# A nanobody against a DUF6398 domain, mutant by mutant

The target is a DUF6398 domain-containing protein from Planctomycetota, and the sequence used may be a single domain of it.

Target sequence: MNATTPEFETDCRLHLDRFFAAHPDATMEKRAHKALRLLRASEKPIKGKAEGWAAGIVYAVGTYDRPPVGVPNVLNSEFEKLMGVSMGTARNRAAAVREFMTL

Starting nanobody (VHH): EVQLLESGGGEVQPGGSLRLSCAASGFTFSSYFMSWYRQAPGKQREWVSTISDDGTPYYAESVKGRFTISRDNAKNTLYLQMSSLRAEDTAVYYCAKLKDQDSSGYSEEQYYWGQGTLVTVKP

In silico complex, binder last:
């Protein structure tokens, strides 16, 4: 399914807001919300739960032009607990997010 | 004991190519993300490229399209193929391995480092 539904965007935004409440970073937060808007406008079908995509967005913006080993200043185990997904899921979603944003 | 040994550096003309290698030992190579960093004289060490344990490559914007990272898990060796080299690519290139996979990789203290190999692109 295309990620254009208001319900998907609202759910993703709630997960993003939870992350940034725990790990404040205004620059990353602005980029994350921009990435969500671009993902919603994507022509490609998007499947999966909002928490996985929110985690992918945070991971993509946090690792842009940086080593892609983890989100800055967040342990990978803490990221997994907070977002409710594995690092593997987050990295997989982030790869798709990057393709929509950069190609 | 983790050991990382870079080789393959040298002098090249602009537009030239070089292939760097990093021989790794003392850990299960195939289980770790591996990275290349570089440090030009008078500058901070900067990230160049990373390859995941499953072989997915990532690049800094400044090298994307010109450099290719790869790994050979059977030989415990990390590679960096550099093409279309420019004067600004002149640096000591370092192989890097995270100390703890739970870390974000944000600071230099989170990595083991090789001794480096010098790449000089003539002006």
């Amino acid at each position: 399914m295309n990620a254009t539904t208001p319900e998907f965007e609202t759910d993703c935004r709630l997960h993003l807001d939870r992350f940034f409440a725990a790990h404040p970073d205004a620059t990353m937060e602005k980029r994350a919300h921009k990435a969500l808007r671009l993902l919603r406008a994507s022509e490609k079908p998007i499947k999966g739960k909002a928490e996985g995509w929110a985690a992918g967005i945070v991971y993509a913006v946090g690792t842009y032009d940086r080593p892609p080993v983890g989100v800055p200043n967040v342990l990978n185990s803490e990221f997994e607990k907070l977002m409710g997904v594995s690092m593997g899921t987050a990295r997989n979603r982030a790869a798709a997010v990057r393709e929509f944003m950069t190609l | 004991e983790v050991q990382l040994l870079e080789s393959g550096g040298g002098e090249v003309q602009p537009g030239g190519s070089l292939r760097l290698s990093c021989a790794a030992s003392g850990f299960t190579f195939s289980s770790y993300f591996m990275s290349w960093y570089r440090q030009a004289p008078g500058k901070q060490r900067e990230w160049v490229s990373t390859i995941s344990d499953d072989g997915t490559p990532y690049y800094a914007e400044s090298v994307k399209g010109r450099f290719t990272i790869s790994r050979d898990n059977a030989k415990n060796t990390l590679y960096l193929q550099m093409s279309s080299l420019r004067a600004e690519d002149t640096a000591v290139y370092y192989c890097a391995k995270l100390k703890d996979q739970d870390s974000s990789g944000y600071s230099e203290e989170q990595y083991y480092w090789g001794q480096g190999t010098l790449v000089t692109v003539k002006p």

The site is mostly a target loop running from Tyr64 to Leu75, which includes Pro67, Pro68, Val69, Gly70 and Pro72. Helices contribute Gly62, Asn76, Ser77 and Arg91. Numbering is sequential along each chain and follows no antibody scheme.

At the start, the binder's framework and CDR2 meet the early part of this loop, CDR1 reaches target Val69 and Arg91, and CDR3 lies along the stretch from target Val69 to Ser77. All structures and binding effects here are model predictions, so experiments might show something different. Each mutant is made from and compared with the best design so far, called the reference, and all changes are in the binder.

## 1. Positions 58 and 102

What do Tyr58→Ser in CDR2 and Asp102→Asn in CDR3 do to the starting design?

Result: Predicted affinity is higher, and both changes enter the reference. Ser58 rests against target Pro68, as the tyrosine did. Asn102 keeps the aspartate's hydrogen bonds to target Asn76 and Ser77 and its packing against Leu75, though it no longer packs against Ser77. A neutral amide may be easier to bury here than a charge, but neither change is tested alone.

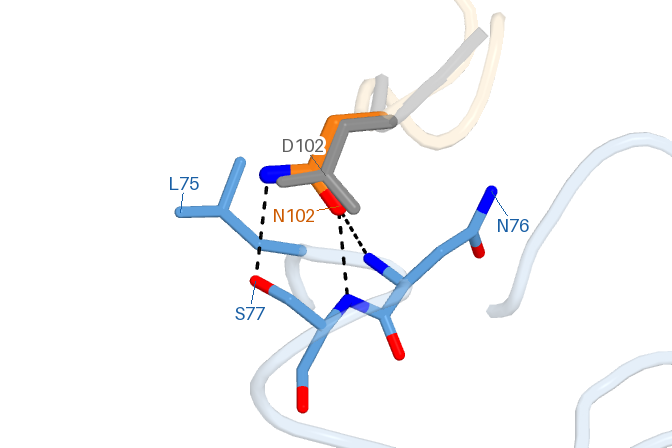
Asp102→Asn beside target Leu75, Asn76 and Ser77, with the old side chain gray, the new one orange and target residues blue. Throughout, dashed lines are the polar contacts of just the one model drawn; the text goes by what most predictions agree on, which may be fewer bonds.

## 2. Positions 106 and 111

How does CDR3 respond to Tyr106→Ile and Tyr111→Ile?

Result: Computed binding goes down. Binder Tyr106 lies against target Arg66 and Pro72, whereas isoleucine reaches only Pro72. Position 111 also loses its faint contact with target Pro67 and Val69. The shorter, branched side chains seem to cover less of the loop than the rings do.

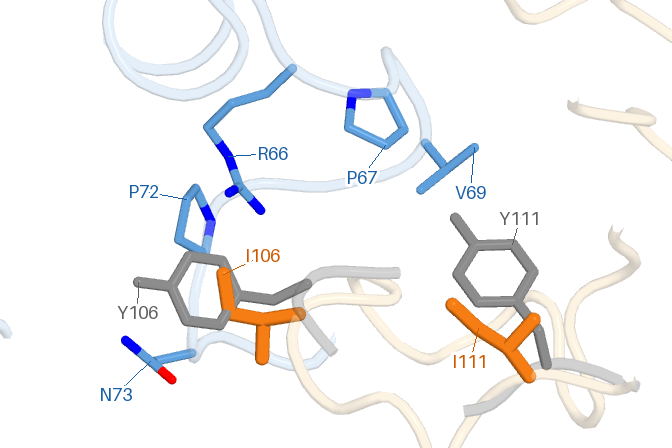
Tyr106→Ile and Tyr111→Ile with target Arg66, Pro67, Val69 and Pro72.

## 3. Positions 101 and 102

What follows from Gln101→His and Asn102→Thr in CDR3?

Result: The pair is predicted to weaken binding greatly. Position 101 loses its backbone hydrogen bond to target Asn76, and Thr102 only grazes Leu75 and Asn76, making none of the asparagine's hydrogen bonds. Binder Ser104 also leaves target Pro72. The loss of this polar network is the likely cause.

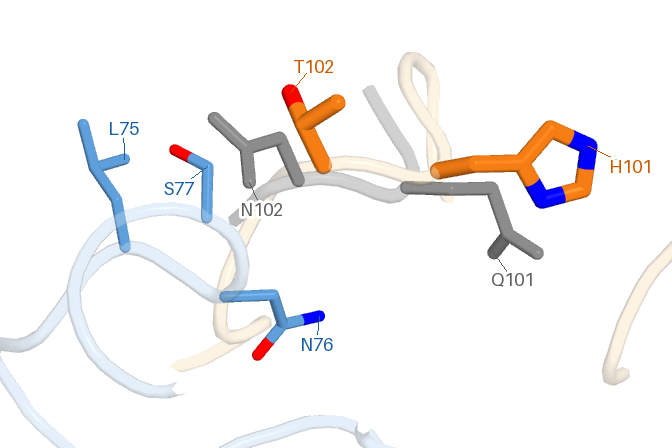
Gln101→His and Asn102→Thr beside target Leu75, Asn76 and Ser77.

## 4. Positions 102 and 106

How does a mutant with Asn102→Val and Tyr106→Trp fare?

Result: Predicted affinity is much lower. Trp106 keeps target Arg66 and Pro72 and adds Asn73, while binder Glu61 gains target Tyr64 and binder Ser104 loses Pro72. Valine has no polar side-chain atoms, and it retains only the backbone bond to target Asn76. The added packing apparently cannot make up for the bonds and the Leu75 contact that are lost.

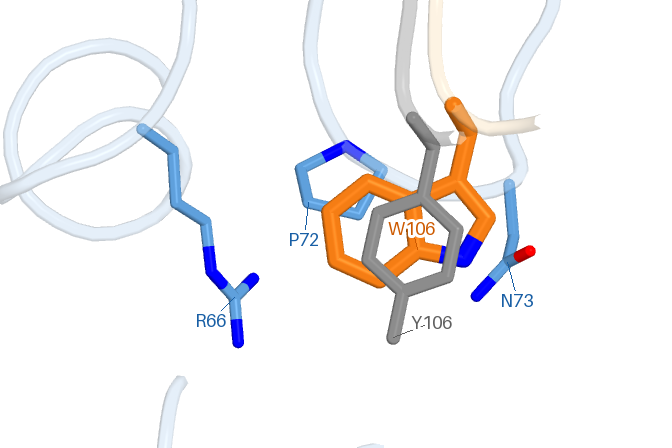
Tyr106→Trp with target Arg66, Pro72 and Asn73.

## 5. Positions 103 and 104

What happens with Ser103→Ile and Ser104→Thr in CDR3?

Result: These changes are expected to reduce affinity. Ile103 loses the backbone hydrogen bond to target Asn76 and merely brushes Leu75. Thr104 trades the backbone bond with target Gly70 and contact with Pro72 for bonds to the backbone of Val71, Asn73 and Val74. Binder Phe33 and Tyr106 lose target Val69 and Arg66 respectively, suggesting that the branched residues disturb the wider fit.

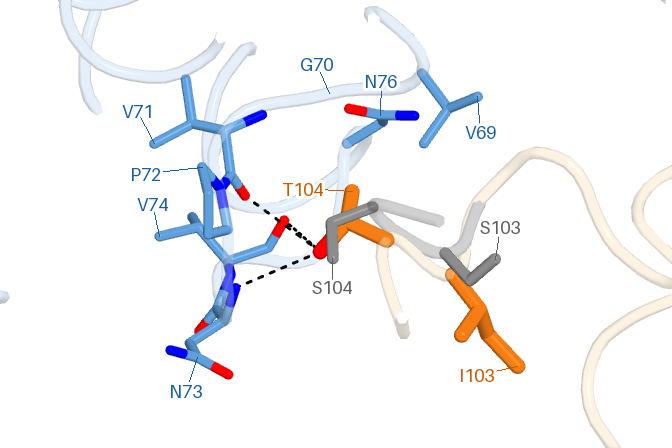
Ser103→Ile and Ser104→Thr along target Val69 to Val74 and Asn76.

## 6. Positions 33 and 111

What is the effect of Phe33→Asp in CDR1 together with Tyr111→Gln?

Result: Computed binding drops sharply, and the mutant cannot be placed reliably on the target. In the reference, Phe33 sits against target Val69 and Arg91, while Tyr111 only skims the loop. Aspartate might in principle pair with the arginine, but it lacks the ring's nonpolar surface, which is plausibly the larger loss.

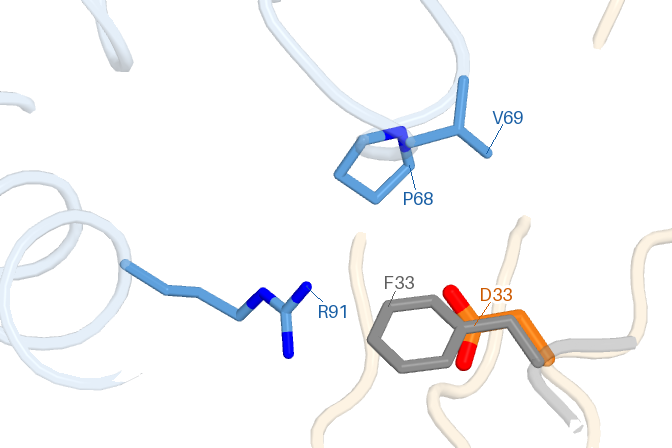
Phe33→Asp near target Pro68, Val69 and Arg91.

## 7. Positions 104 and 111

Where do Ser104→Tyr and Tyr111→Ser leave the design?

Result: It is far inferior by the score. Tyr104 leaves target Gly70 and Pro72 for Leu75 and Asn76, and Ser111 makes no lasting contact. Binder Tyr106 gains target Pro67, but binder Asn102 loses its Leu75 packing, its backbone pairing with Asn76 and a bond to Ser77. The large ring appears to displace that asparagine.

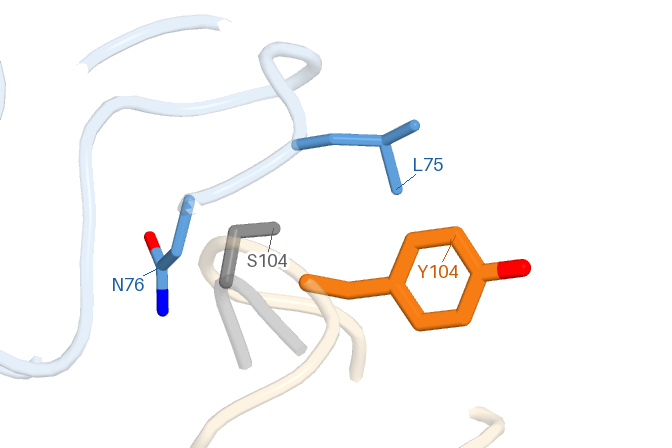
Ser104→Tyr with target Leu75 and Asn76, the old binder laid onto the new pose.

## 8. Positions 33 and 104

What comes of pairing Phe33→Gly with Ser104→Glu?

Result: Predicted affinity falls steeply. No dependable bound arrangement emerges, so only the old contacts offer clues. Glycine removes the ring that covers target Val69 and Arg91, and glutamate puts a long, charged chain where serine fits against Gly70 and Pro72. Either could be responsible.

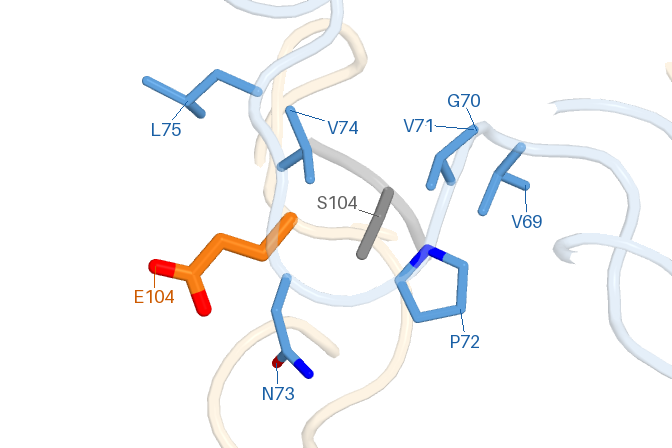
Ser104→Glu beside target Val69 through Leu75.

## 9. Positions 104 and 105

How do Ser104→Trp and Gly105→Glu affect binding?

Result: They are predicted to weaken it. Trp104 spreads over target Gly70, Pro72, Asn73 and Val74 but gives up the backbone bond to Gly70, and Glu105 only grazes Val69. Binder Tyr106 shifts from target Pro72 to Pro67 and Val69, and binder Phe33 loses Val69. The broader packing seems to come at the expense of the existing fit.

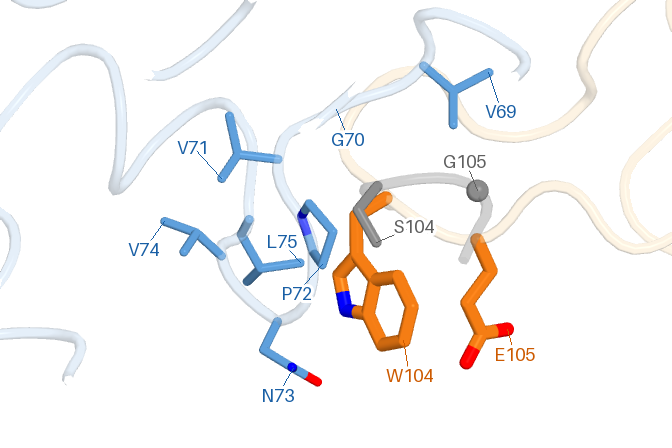
Ser104→Trp and Gly105→Glu along target Val69 through Leu75.

## 10. Positions 102 and 104

What if Asn102→Thr is combined with Ser104→Asn?

Result: Computed binding goes far down. Asn104 keeps the backbone bond to target Gly70 and, while losing Pro72, adds bonds to the backbone of Val71 and Val74. Thr102 is left with a marginal contact to target Asn76. As in mutants 3 and 4, losing the bonds at position 102 is the likeliest explanation.

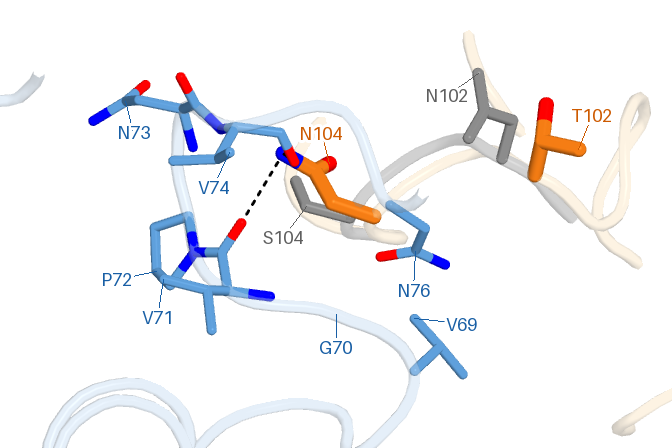
Ser104→Asn and Asn102→Thr with target Gly70, Val71, Val74 and Asn76.

## 11. Positions 98 and 105

What do the CDR3 changes Leu98→Val and Gly105→Trp bring?

Result: They are expected to reduce affinity severely, and the modelled complex is too uncertain to interpret. In the reference, Leu98 contacts target Val69, and Gly105 lies just within reach of Pro67 and Val69. Tryptophan may not fit there, or CDR3 may need glycine's backbone freedom, though this mutant cannot separate the two changes.

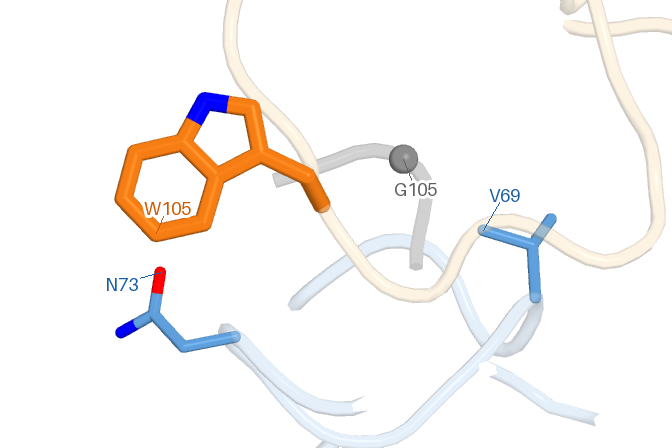
Gly105→Trp near target Val69 and Asn73, the mutant laid onto the earlier design's pose.

## 12. Positions 58 and 104

How does the design respond to Ser58→Phe and Ser104→Asp?

Result: Predicted affinity is about unchanged, and the reference stays. Phe58 meets target Pro68 just as serine does. Asp104 loses target Gly70 but keeps Pro72 and bonds to the backbone of Asn73, while binder Glu61 gains target Tyr64. Both changes may be tolerated, or their effects may cancel.

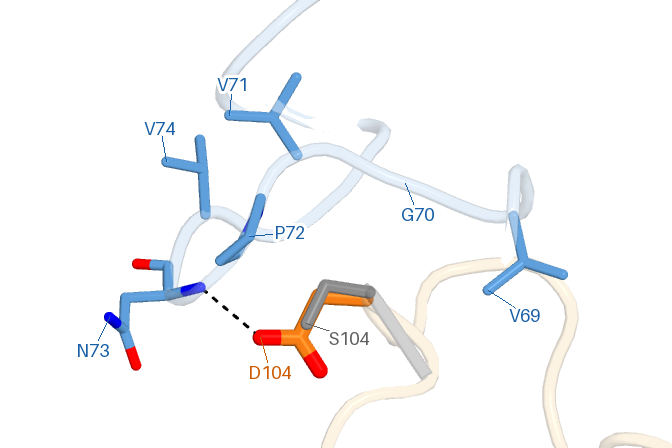
Ser104→Asp beside target Val69 through Val74.

## 13. Positions 33 and 50

What is the outcome of Phe33→Trp in CDR1 with Thr50→Asp in CDR2?

Result: The mutant is greatly inferior by the score and has no trustworthy placement on the target. Tryptophan may be too bulky for the space by target Val69 and Arg91. Aspartate brings a charge to where Thr50 meets the nonpolar ring of target Pro68, which could also be costly.

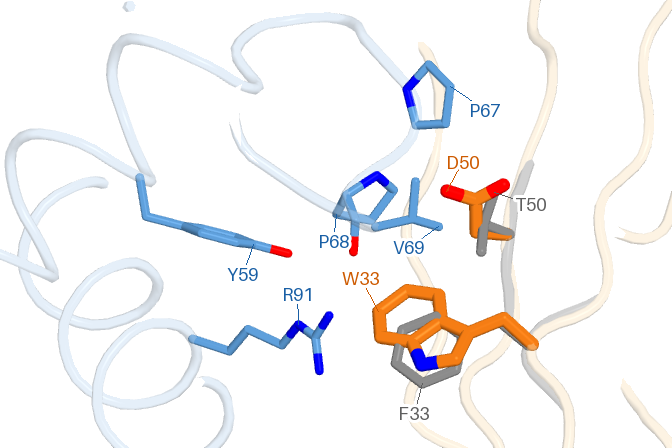
Phe33→Trp and Thr50→Asp near target Pro68, Val69 and Arg91, the mutant laid onto the earlier design's pose.

## 14. Positions 58 and 102

What happens when Ser58→Met accompanies Asn102→Asp, which restores the starting aspartate?

Result: Predicted affinity is much lower. Met58 still touches target Pro68, and Asp102 keeps the hydrogen bonds while its packing moves from target Leu75 to Asn76 and Ser77. These small differences do not explain so large a drop. A cost for burying the charge would agree with mutant 1, but methionine may also contribute.

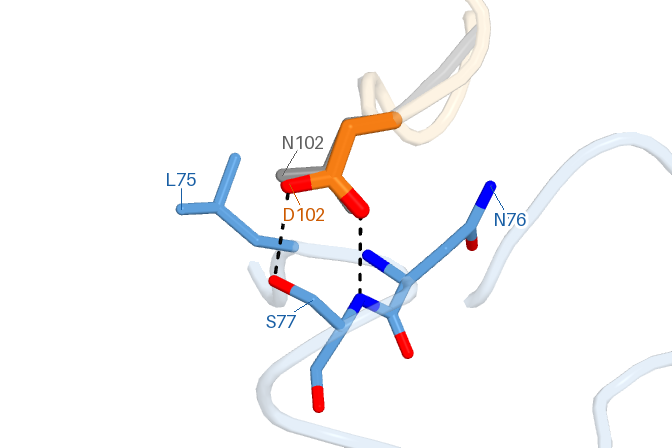
Asn102→Asp with target Leu75, Asn76 and Ser77.

## 15. Positions 102 and 103

How do the neighbouring changes Asn102→Thr and Ser103→Asp fare?

Result: They are predicted to weaken binding markedly. Asp103 preserves the backbone bond to target Asn76. Thr102 keeps its own backbone pairing with Asn76 but loses its other hydrogen bonds and the Leu75 contact, and binder Ser104 leaves target Pro72. Threonine has now done poorly with three different partners, suggesting that its hydroxyl cannot replace the longer amide.

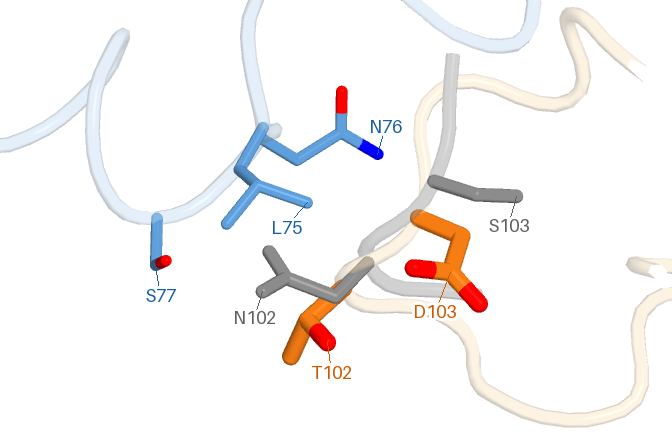
Asn102→Thr and Ser103→Asp beside target Leu75, Asn76 and Ser77.

## 16. Positions 58 and 111

What follows from Ser58→Asp and Tyr111→Phe?

Result: Computed binding goes down. Asp58 remains against target Pro68, and Phe111 loses the tyrosine's light touch on Pro67 and Val69. The contacts reveal little, although a charge beside the proline or the missing hydroxyl could matter.

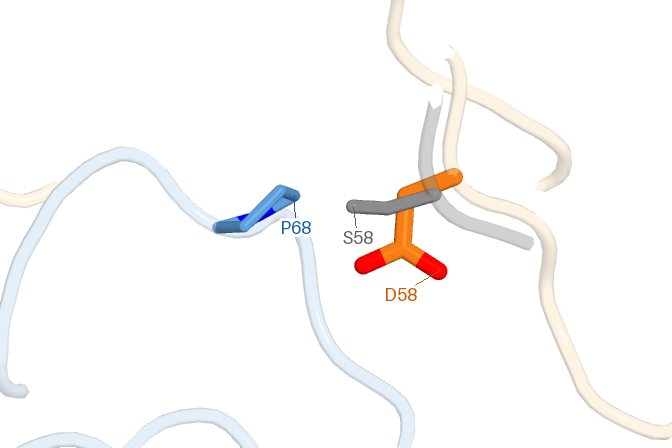
Ser58→Asp next to target Pro68.

## 17. Positions 98 and 106

What is the effect of Leu98→Val together with Tyr106→His?

Result: The pair is expected to enhance affinity, and both changes enter the reference. His106 keeps target Arg66 and Pro72, adds packing against Pro67, and hydrogen-bonds to the backbone of Pro67 and Gly70. Val98 now scarcely reaches target Val69. Binder Glu61 gains target Tyr64, and binder Ser104 loses Pro72.

Histidine's compact ring can both pack and bond to exposed backbone, a plausible source of the gain, though it is not tested alone. The acceptance of valine here also points to Trp105 as the likelier problem in mutant 11.

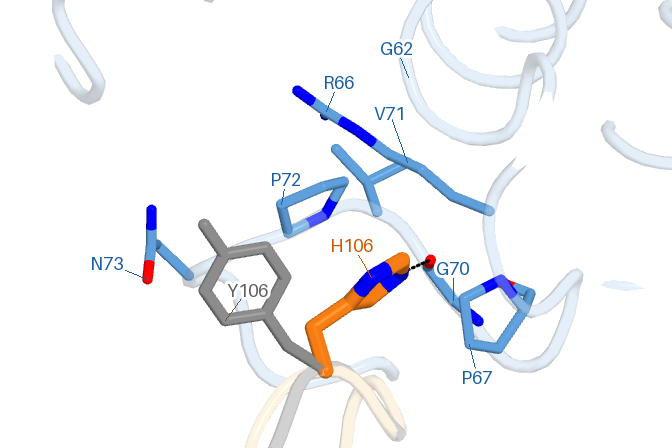
Tyr106→His with target Arg66, Pro67, Gly70 and Pro72.

## 18. Positions 50 and 103

Where do Thr50→Asn and Ser103→Thr take the design?

Result: Predicted affinity is far lower. Asn50 still lies against target Pro68, so the contacts show no clear loss there. Thr103 loses the backbone bond to target Asn76 and only skims Val69, Leu75 and Asn76. Isoleucine also loses this bond while aspartate keeps it, so branching close to the backbone may suit position 103 poorly.

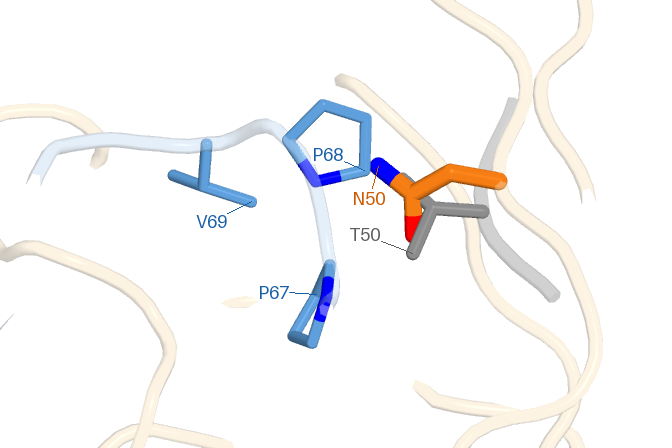
Thr50→Asn near target Pro67, Pro68 and Val69.

## 19. Positions 58 and 106

How does a mutant with Ser58→Met and His106→Val compare?

Result: Computed binding falls a long way. Met58 keeps target Pro68, but Val106 holds only Pro72, losing Arg66, Pro67 and the hydrogen bonds. Binder Ser104 gains contacts with target Pro72 and Asn73, while binder Phe33 loses Val69. Removing the histidine is a likely cause, although Met58 also appears in the large drop of mutant 14.

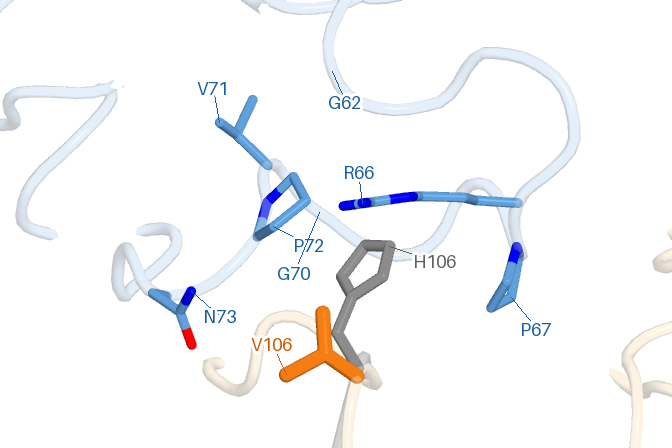
His106→Val with target Arg66, Pro67, Gly70 and Pro72.

## The final design

The best design is mutant 17, which carries Tyr58→Ser, Leu98→Val, Asp102→Asn and Tyr106→His. Its predicted affinity is far higher than that of the starting nanobody, and its interface is modelled with moderate confidence.

Final sequence: EVQLLESGGGEVQPGGSLRLSCAASGFTFSSYFMSWYRQAPGKQREWVSTISDDGTPSYAESVKGRFTISRDNAKNTLYLQMSSLRAEDTAVYYCAKVKDQNSSGHSEEQYYWGQGTLVTVKP

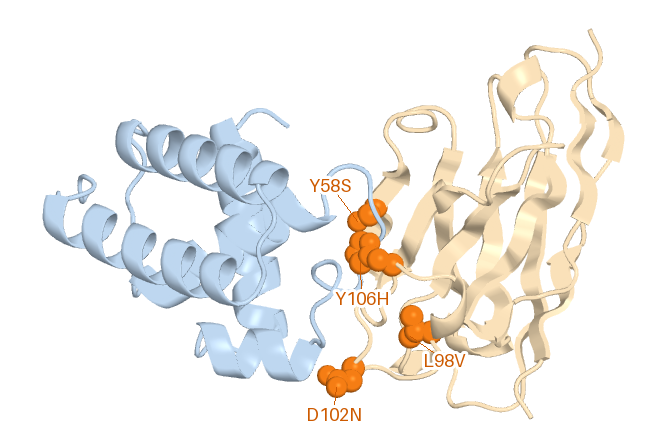
The whole final complex, with the target pale blue, the binder pale orange and the side chains that differ from the start as orange spheres.

## What does this target want from a binder?

The predictions favor a binder that packs against the proline-rich loop and hydrogen-bonds to the target's exposed backbone. In CDR3, they favor asparagine at 102, against target Leu75, Asn76 and Ser77, and histidine at 106, against target Arg66, Pro67, Gly70 and Pro72. Between them, the small residues Ser103, Ser104 and Gly105 seem to let the binder's backbone reach target Asn76 and Gly70.

Elsewhere, the favored design keeps Phe33 against target Val69 and Arg91, and small, neutral Thr50 and Ser58 against Pro68, although phenylalanine at 58 may be tolerated. Binder Trp47 and Glu61 cover target Tyr64 to Pro68, but these framework positions are never varied.

The predictions disfavor threonine, valine or aspartate at 102, aliphatic side chains at 106, branched ones at 103, and large rings at 104 or 105. Replacing Phe33, Thr50 or Tyr111, or placing methionine or aspartate at 58, also goes with lower predicted affinity. Because every mutant carries two changes, these preferences are inferences. Across them, new contacts tend not to improve computed binding when they come with the loss of established hydrogen bonds.